Substitutions in a minibinder against the cell division coordinator CpoB

Target, CpoB from Sphaerotilaceae: MVLAWRSLALVAALSWTGAAHAGLFDDDEARKAILDLRAKVVALEEANKKLASAQEVQDQLTALRRSMAELVNQNEALRAELAKLRGTNEQLARDFADTQRRLADQLQGFDARLKPLEPLKVALDGKEFQASPEERNQYEAAMGLLRRGEFDDAGAAYQGFLKRFPASGYSDTVRFWLGNAQYGQRQYREAVATFKAFLSGNPSHPRAAEAALALANCQIELKDLKAGRRSLEDVLKTYPGTEAAQAAKERLASLK

Starting minibinder, 81 residues: MSFFEKYRSFFRILSRIIRRFARNPDSEPIFSSALHQFLMFRELFGKKPARKVARFFLKKLKKVRKSPLGRILYRLFKRAA

In silico complex, binder last:
Amino acid sequence: MVLAWRSLALVAALSWTGAAHAGLFDDDEARKAILDLRAKVVALEEANKKLASAQEVQDQLTALRRSMAELVNQNEALRAELAKLRGTNEQLARDFADTQRRLADQLQGFDARLKPLEPLKVALDGKEFQASPEERNQYEAAMGLLRRGEFDDAGAAYQGFLKRFPASGYSDTVRFWLGNAQYGQRQYREAVATFKAFLSGNPSHPRAAEAALALANCQIELKDLKAGRRSLEDVLKTYPGTEAAQAAKERLASLK
Amino acid sequence: MSFFEKYRSFFRILSRIIRRFARNPDSEPIFSSALHQFLMFRELFGKKPARKVARFFLKKLKKVRKSPLGRILYRLFKRAA
Repeated sequence: MVLAWRSLALVAALSWTGAAHAGLFDDDEARKAILDLRAKVVALEEANKKLASAQEVQDQLTALRRSMAELVNQNEALRAELAKLRGTNEQLARDFADTQRRLADQLQGFDARLKPLEPLKVALDGKEFQASPEERNQYEAAMGLLRRGEFDDAGAAYQGFLKRFPASGYSDTVRFWLGNAQYGQRQYREAVATFKAFLSGNPSHPRAAEAALALANCQIELKDLKAGRRSLEDVLKTYPGTEAAQAAKERLASLK
Repeated sequence: MSFFEKYRSFFRILSRIIRRFARNPDSEPIFSSALHQFLMFRELFGKKPARKVARFFLKKLKKVRKSPLGRILYRLFKRAA
């Protein structure tokens, strides 16, 4: 009974000594190393977070630079497209202006070729009629000669007019002026014939009273006072109340 | 712009005839020429120019009113003026 408890006490004492020495030194160094490693791990984790955040900002800046480069490229492509469209629009505007100018020139050319041929509406001596531009031009040329007092040339022009345009609306008035041009040339016999033809065809013409008085004057210039007197009396009978009639009345009184 | 320059040819003709008539106011041929030239002027250029021409010659025609023919021309020109 005594040997058993002595063995148990030695084992317990050795266990107590050995356990206290190994656990205190190894556990303290190991615990200190663990805490130091944990502090380094925490510091590395914090530094890694800072690097990840800076990298994220750098990645965002790189993405933004890429987006800006794409936008610059798109802007340049759009600007090139706008320049092309502007150039096309300017070419179309020039082509349209050219086409308008050519069309205006063609229309003016057609109008210039057609206009000399169009009938003119003429109002002359209380009468309205249509005449060709050639009729009007020859009439006005003859009137120009008469207005300058070129009675020889005017007479020839009026005779030429009546030959070319015998049915012209101008012809009645042309006969009146032919008679006056013949009078201006002192061709009194011819003027008598011309005024007689005018009056027989045109008794109601606005110039008929003046023509009738001119007829009488021509006959008096020819020394045919009997015919002149009859012509003055015809003015009074046919054209009463006109200035020609009043001149004829005074003339008749003096012929006696 | 002279009125008489515009109508110079007829004004010269009429002036010559009126002057000849004033020297021989009983001449039928000269009277008839004066009458016709004035009436042709009026028909050709209208009443407004004829009024000015008539007014210009009235002074000369007034001097020949003693003649029957001179009185006729004076009355015609006076009515036209």

The site was a mostly helical surface of CpoB between Met143 and Leu255, so residues in that range are the target's and those numbered up to 81 are the binder's. All structures and outcomes here came from computation, and no affinity was measured.

Binder helix 2 supplied most of the starting interface. Its Met40, Leu44 and Phe45 covered a patch formed by target Leu146, Arg147, Phe151, Trp177 and Asn180, while its Glu28, Arg42 and Glu43 made salt bridges. Helix 1 rested Phe10 and Ile13 against target Phe151, and helix 4 reached the region around target Glu250.

1. L35M+H36Q was predicted to strengthen binding relative to the starting design. In helix 2, Leu35 had only grazed target Asn217, whereas Met35 lay against Leu213. Gln36 kept the histidine's hydrogen bond to target Asn180 and its contact with Tyr183 and Ala214, and added a hydrogen bond to Asn217. A flexible amide that both donates and accepts may suit these asparagines, although this trial could not separate the substitutions. Both entered the parent sequence, the best design so far.

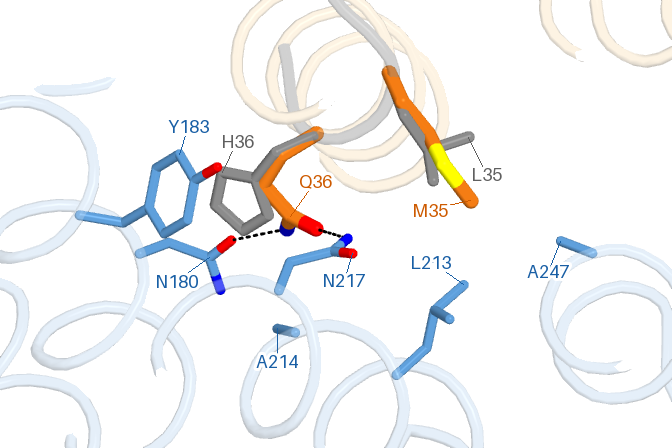
L35M+H36Q, with old side chains in gray, new ones in orange, and target residues including Asn180, Tyr183, Leu213 and Asn217 in blue. Throughout, dashed lines are the polar contacts of just the one model drawn; some don't hold up in repeat predictions, and the text doesn't count them.

2. I72E was expected to enhance affinity and was carried forward. Ile72, in helix 4, had rested against target Glu250 and Ser254. Glutamate lay along Glu250 and Arg251 and hydrogen-bonded to the Arg251 backbone and to Ser254. Elsewhere, binder Ser32 gained a hydrogen bond to target Glu221, and binder Arg42 settled against Glu243. This polar patch seemed to reward hydrogen bonding enough to offset the nearby negative charge of Glu250.

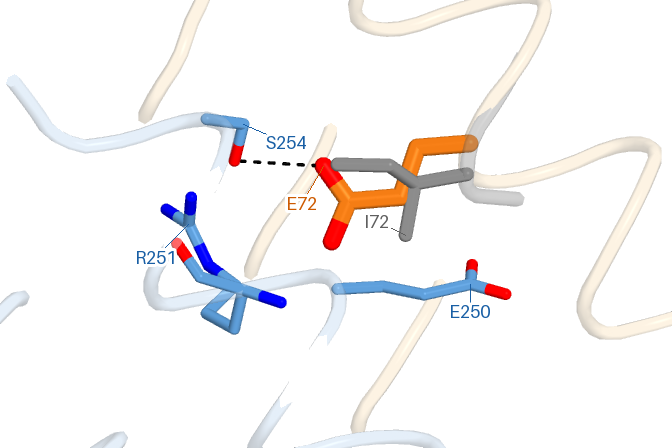
I72E beside target Glu250, Arg251 and Ser254.

3. With P49K, binding was predicted to weaken, so proline stayed. Neither residue at this helix 3 position made steady contact with CpoB, and the contacts did not explain the result. Proline often suits the start of a helix, so it may have helped set the binder's shape.

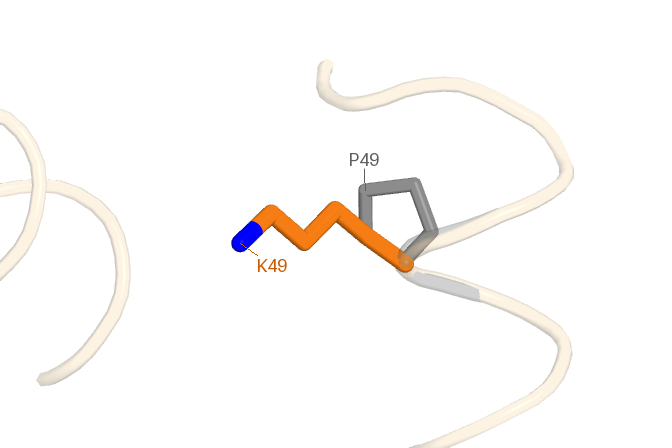
P49K, with no target residue near enough to draw.

4. Y7F+L69E was expected to reduce affinity greatly, and the variant could not be placed reliably on the target. Neither Tyr7 in helix 1 nor Leu69 in helix 4 had touched CpoB consistently. Replacing a leucine with a charge could have disturbed the binder's own packing, but an effect from losing the tyrosine hydroxyl could not be excluded. Neither was kept.

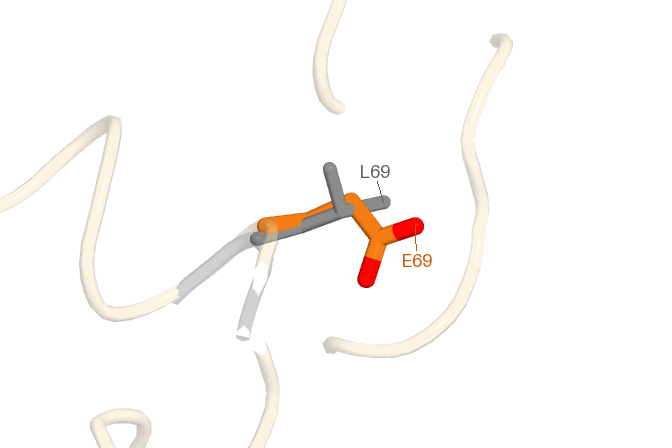
L69E laid onto the parent's pose, with no target residue within drawing range.

5. For E28N+L69E, the prediction was much weaker binding, with no dependable model of the complex. Glu28 in helix 2 had formed a salt bridge with target Arg251, which neutral asparagine cannot reproduce. L69E was shared with the previous trial, making it a plausible cause of both large losses, though it was never tested alone.

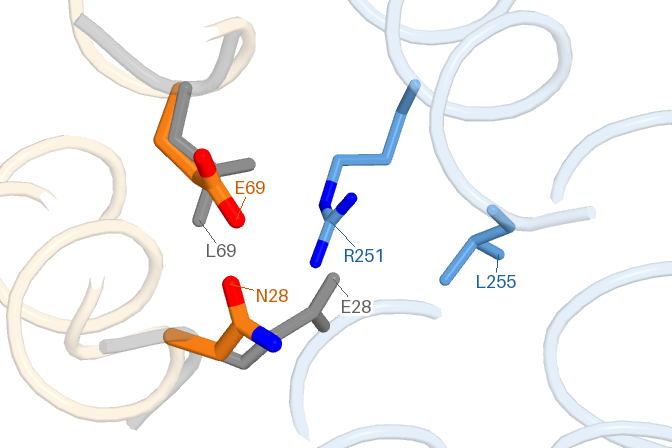
E28N+L69E laid onto the parent's pose, with target Arg251 and Leu255.

6. E28A was predicted to weaken binding and was dropped. The salt bridge to target Arg251 disappeared, and the short alanine made no lasting contact in its place. As a lone substitution, it gave more direct evidence that the glutamate was useful, probably through that charge pairing.

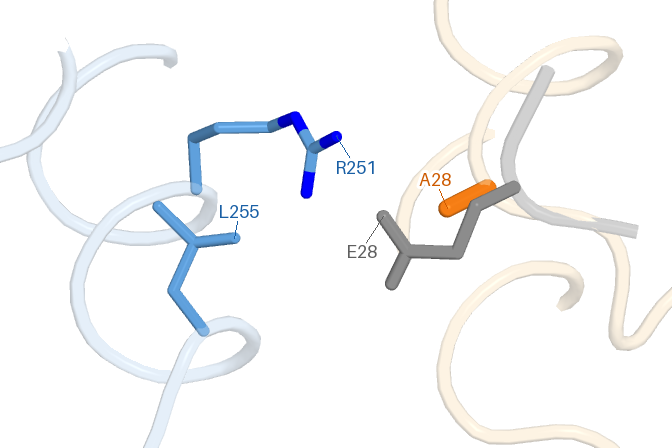
E28A near target Arg251 and Leu255.

7. F45L was expected to reduce affinity sharply. Phe45, in helix 2, had lain against target Arg147, while leucine had no stable contact. Polar contacts also shifted along the helix: binder Ser33 and Gln36 gained hydrogen bonds, but Ser32 lost its bond to target Glu221, and Arg42 lost its salt bridge to target Glu210. An aromatic face can pair well with arginine, so the ring may have helped seat the whole helix. Phenylalanine stayed.

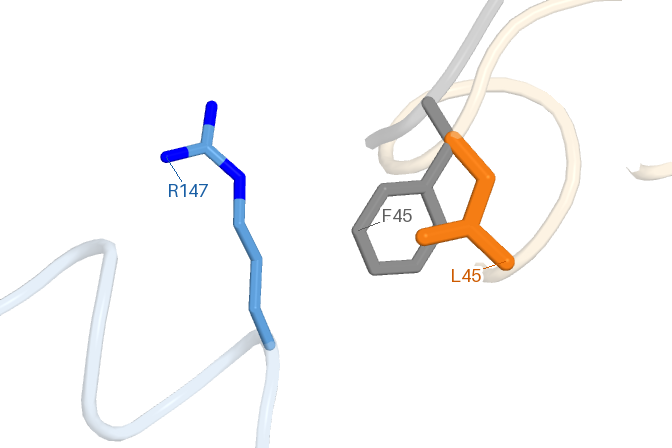
F45L next to target Arg147.

8. E28N+F56L was predicted to weaken binding compared with the parent sequence. Asn28 exchanged the salt bridge for hydrogen bonds with target Arg251 and contact with Leu255, and binder Ser32 moved from target Glu221 to Asn217. Position 56, in helix 3, had no steady target contact before or after. The result fitted a preference for negative charge at position 28, although F56L may have contributed.

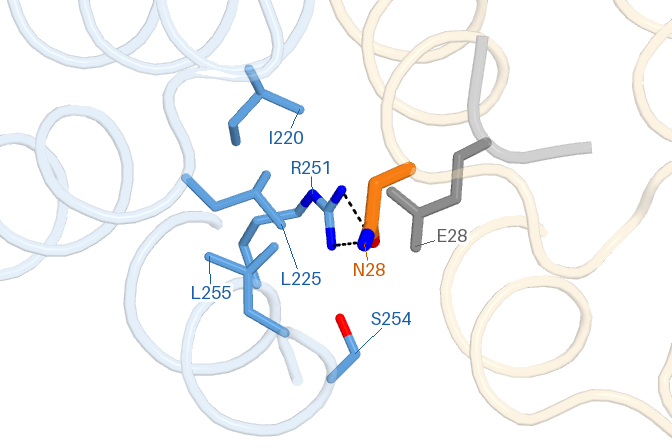
E28N with target Ile220, Arg251, Ser254 and Leu255.

9. K6E left the expected affinity about unchanged and was not adopted. Neither lysine nor glutamate at this helix 1 position engaged CpoB, which probably explains why a charge reversal was tolerated. Elsewhere, target Glu243 switched its salt bridge from binder Arg42 to Arg79.

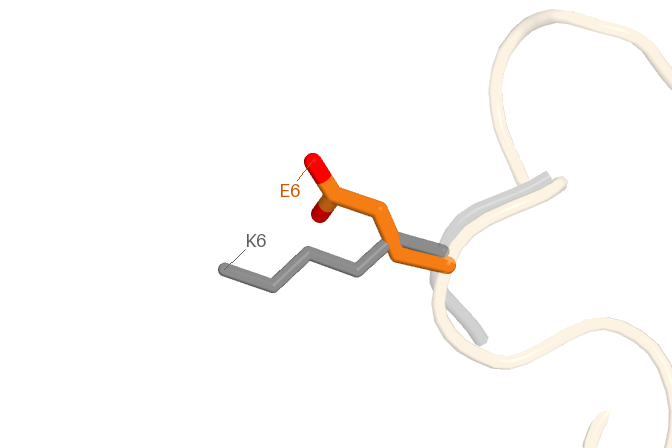
K6E, with no target residue close enough to show.

10. L39N+E72D was predicted to weaken binding considerably. In helix 2, Asn39 only brushed target Glu210 and Leu213, as leucine had. Asp72 kept the hydrogen bond to target Ser254 but lost the bond to the Arg251 backbone and the packing along Glu250 and Arg251. Aspartate may have been too short, and asparagine is a poorer helix former than leucine, so either substitution could have been responsible.

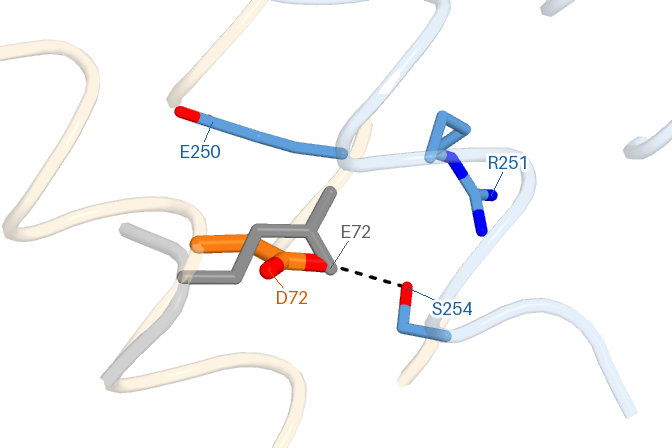
E72D beside target Glu250, Arg251 and Ser254.

11. F10Y+R75I brought a large reduction in expected affinity. In helix 1, Phe10 had touched target Arg147 and Phe151, whereas tyrosine retained only Phe151. In helix 4, Arg75 had formed a salt bridge with target Glu250, which isoleucine hardly reached. Binder Ser32 also lost its hydrogen bond to Glu221. The added hydroxyl and the missing charge were both plausible causes, and neither substitution was kept.

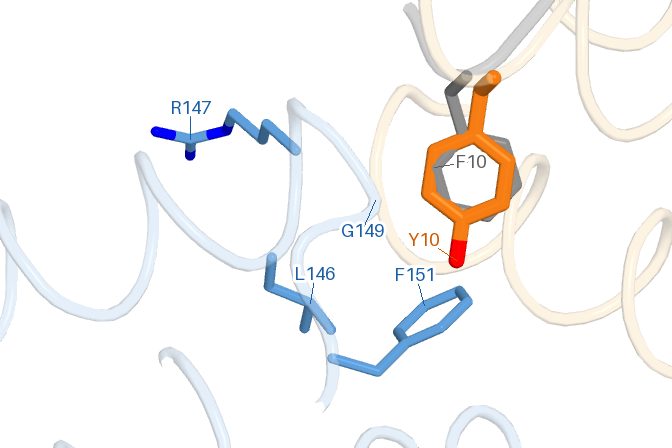
F10Y among target Leu146, Arg147, Gly149 and Phe151.

12. E72Y was predicted to weaken binding markedly. Tyrosine still lay along target Glu250 and Arg251, but it hydrogen-bonded to the backbone of Ala247 in place of the Arg251 backbone and Ser254. Of the residues seen at position 72, only glutamate bonded to both Arg251 and Ser254. That suggested a need for a particular reach and geometry, which bulk or polarity alone did not supply.

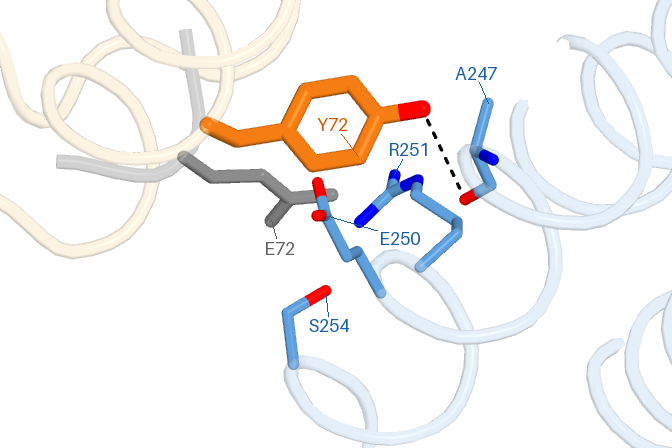
E72Y with target Ala247, Glu250, Arg251 and Ser254.

13. Q37H was expected to enhance affinity, and it joined L35M, H36Q and I72E in the parent sequence. Gln37, in helix 2, had only skimmed target Phe151, while histidine nestled against both Phe151 and Tyr183. Its flat ring probably matched these aromatic neighbors better than a flexible amide did. The gain came even though binder Ser32 lost its hydrogen bond to Glu221 and Arg42 lost its packing against Glu243.

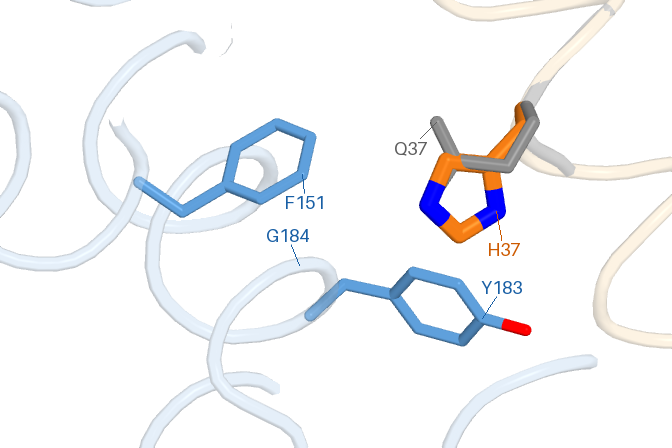
Q37H beside target Phe151, Tyr183 and Gly184.

14. L39I+E43F was predicted to weaken binding severely, and no reliable bound arrangement emerged. In helix 2, Leu39 had rested on target Leu213. Glu43 had lain against target Phe176, Trp177 and the like-charged Glu210, holding Arg207 through a salt bridge and a backbone hydrogen bond. Phenylalanine would remove the charge pairing and add bulk, while beta-branched isoleucine might fit the helix less well. Their effects could not be separated.

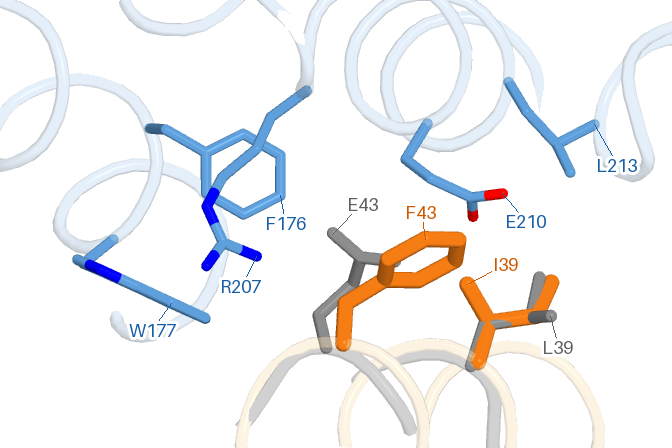
L39I+E43F laid onto the parent's pose, with target Phe176, Trp177, Arg207, Glu210 and Leu213.

15. M35L, a return to the starting residue, made no appreciable difference to predicted binding, and methionine stayed. In this background, both side chains made only glancing contact with target Asn217 and Arg251. This pointed to H36Q as the likelier source of the gain in trial 1, although the parent sequence had changed since then.

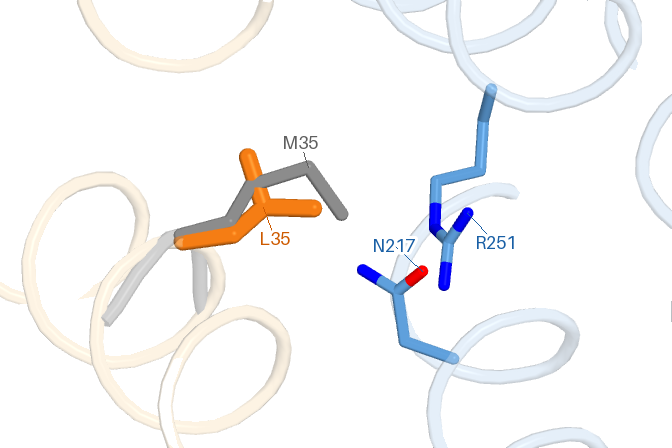
M35L near target Asn217 and Arg251.

16. L44R was expected to reduce affinity greatly and gave no trustworthy placement on CpoB. Leu44, in helix 2, had fitted among target Leu146, Arg147 and Trp177. Arginine would bring a long, charged side chain into a largely nonpolar recess beside another positive charge, a likely reason for the loss.

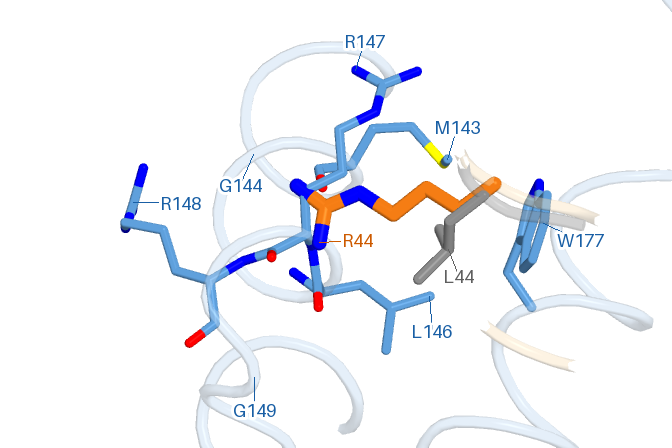
L44R laid onto the parent's pose, with target Met143, Leu146, Arg147 and Trp177.

17. With L44F, binding was predicted to weaken substantially. Phenylalanine kept the contacts with target Leu146, Arg147 and Trp177 and added Met143, so lost contacts did not account for the result. The larger, rigid ring may have fitted the recess poorly. Together with L44R, this suggested that position 44 needed leucine's shape as well as its hydrophobicity.

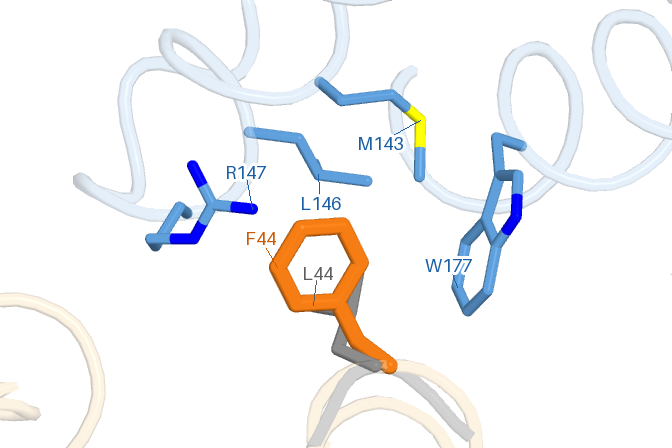
L44F among target Met143, Leu146, Arg147 and Trp177.

18. F10R was predicted to weaken binding greatly, leaving the bound position uncertain, and it was not kept. Phe10, in helix 1, had rested against target Phe151. Arginine would give up that aromatic pairing and place a positive charge near target Arg147 and Arg148, either of which could have unsettled the helix.

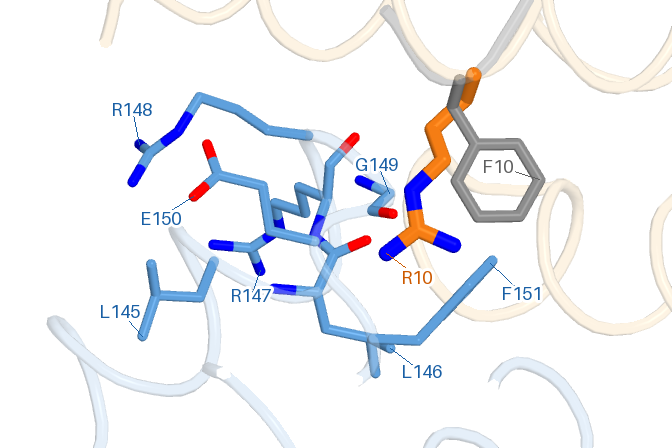
F10R laid onto the parent's pose, with target Arg147, Arg148, Gly149 and Phe151.

The best design overall was the one from trial 13, carrying L35M+H36Q+Q37H+I72E. It was predicted to bind far more strongly than the starting design, and its interface was modelled with confidence.

Final sequence: MSFFEKYRSFFRILSRIIRRFARNPDSEPIFSSAMQHFLMFRELFGKKPARKVARFFLKKLKKVRKSPLGRELYRLFKRAA

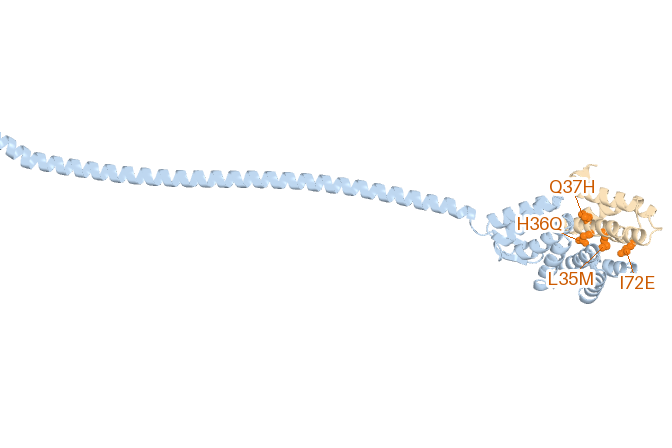
The whole final complex, with CpoB in pale blue, the binder in pale orange, and the L35M+H36Q+Q37H+I72E side chains as orange spheres.

Taken together, the predictions favored closely fitted nonpolar and aromatic side chains over the target's Leu146, Arg147, Phe151, Trp177 and Tyr183. On the binder, that meant leucine at 44, phenylalanine at 10 and 45, and histidine at 37, each supported by a lone substitution. Ile13 and Met40 shared this surface but were never varied. Glutamine appeared preferable at 36, against target Tyr183 and Ala214, although its early hydrogen bonds did not persist in the final model.

On the polar part of the site, the predictions favored glutamate at binder position 28 to pair with target Arg251, and glutamate at 72 to reach the Arg251 backbone and Ser254. The final design also kept salt bridges from binder Glu43 to target Arg207, from Arg42 to Glu210 and Glu243, and from Arg75 and Arg79 to Glu250, though none of these binder residues was tested alone.

The predictions argued against arginine at 10 or 44, a bulky ring at 44 or 72, loss of the ring at 45, and loss of the charge at 28. Positions 6 and 35 tolerated the substitutions tried. Lack of target contact did not make a position free to change, however: the predictions favored keeping binder Pro49 and, less certainly, Leu69.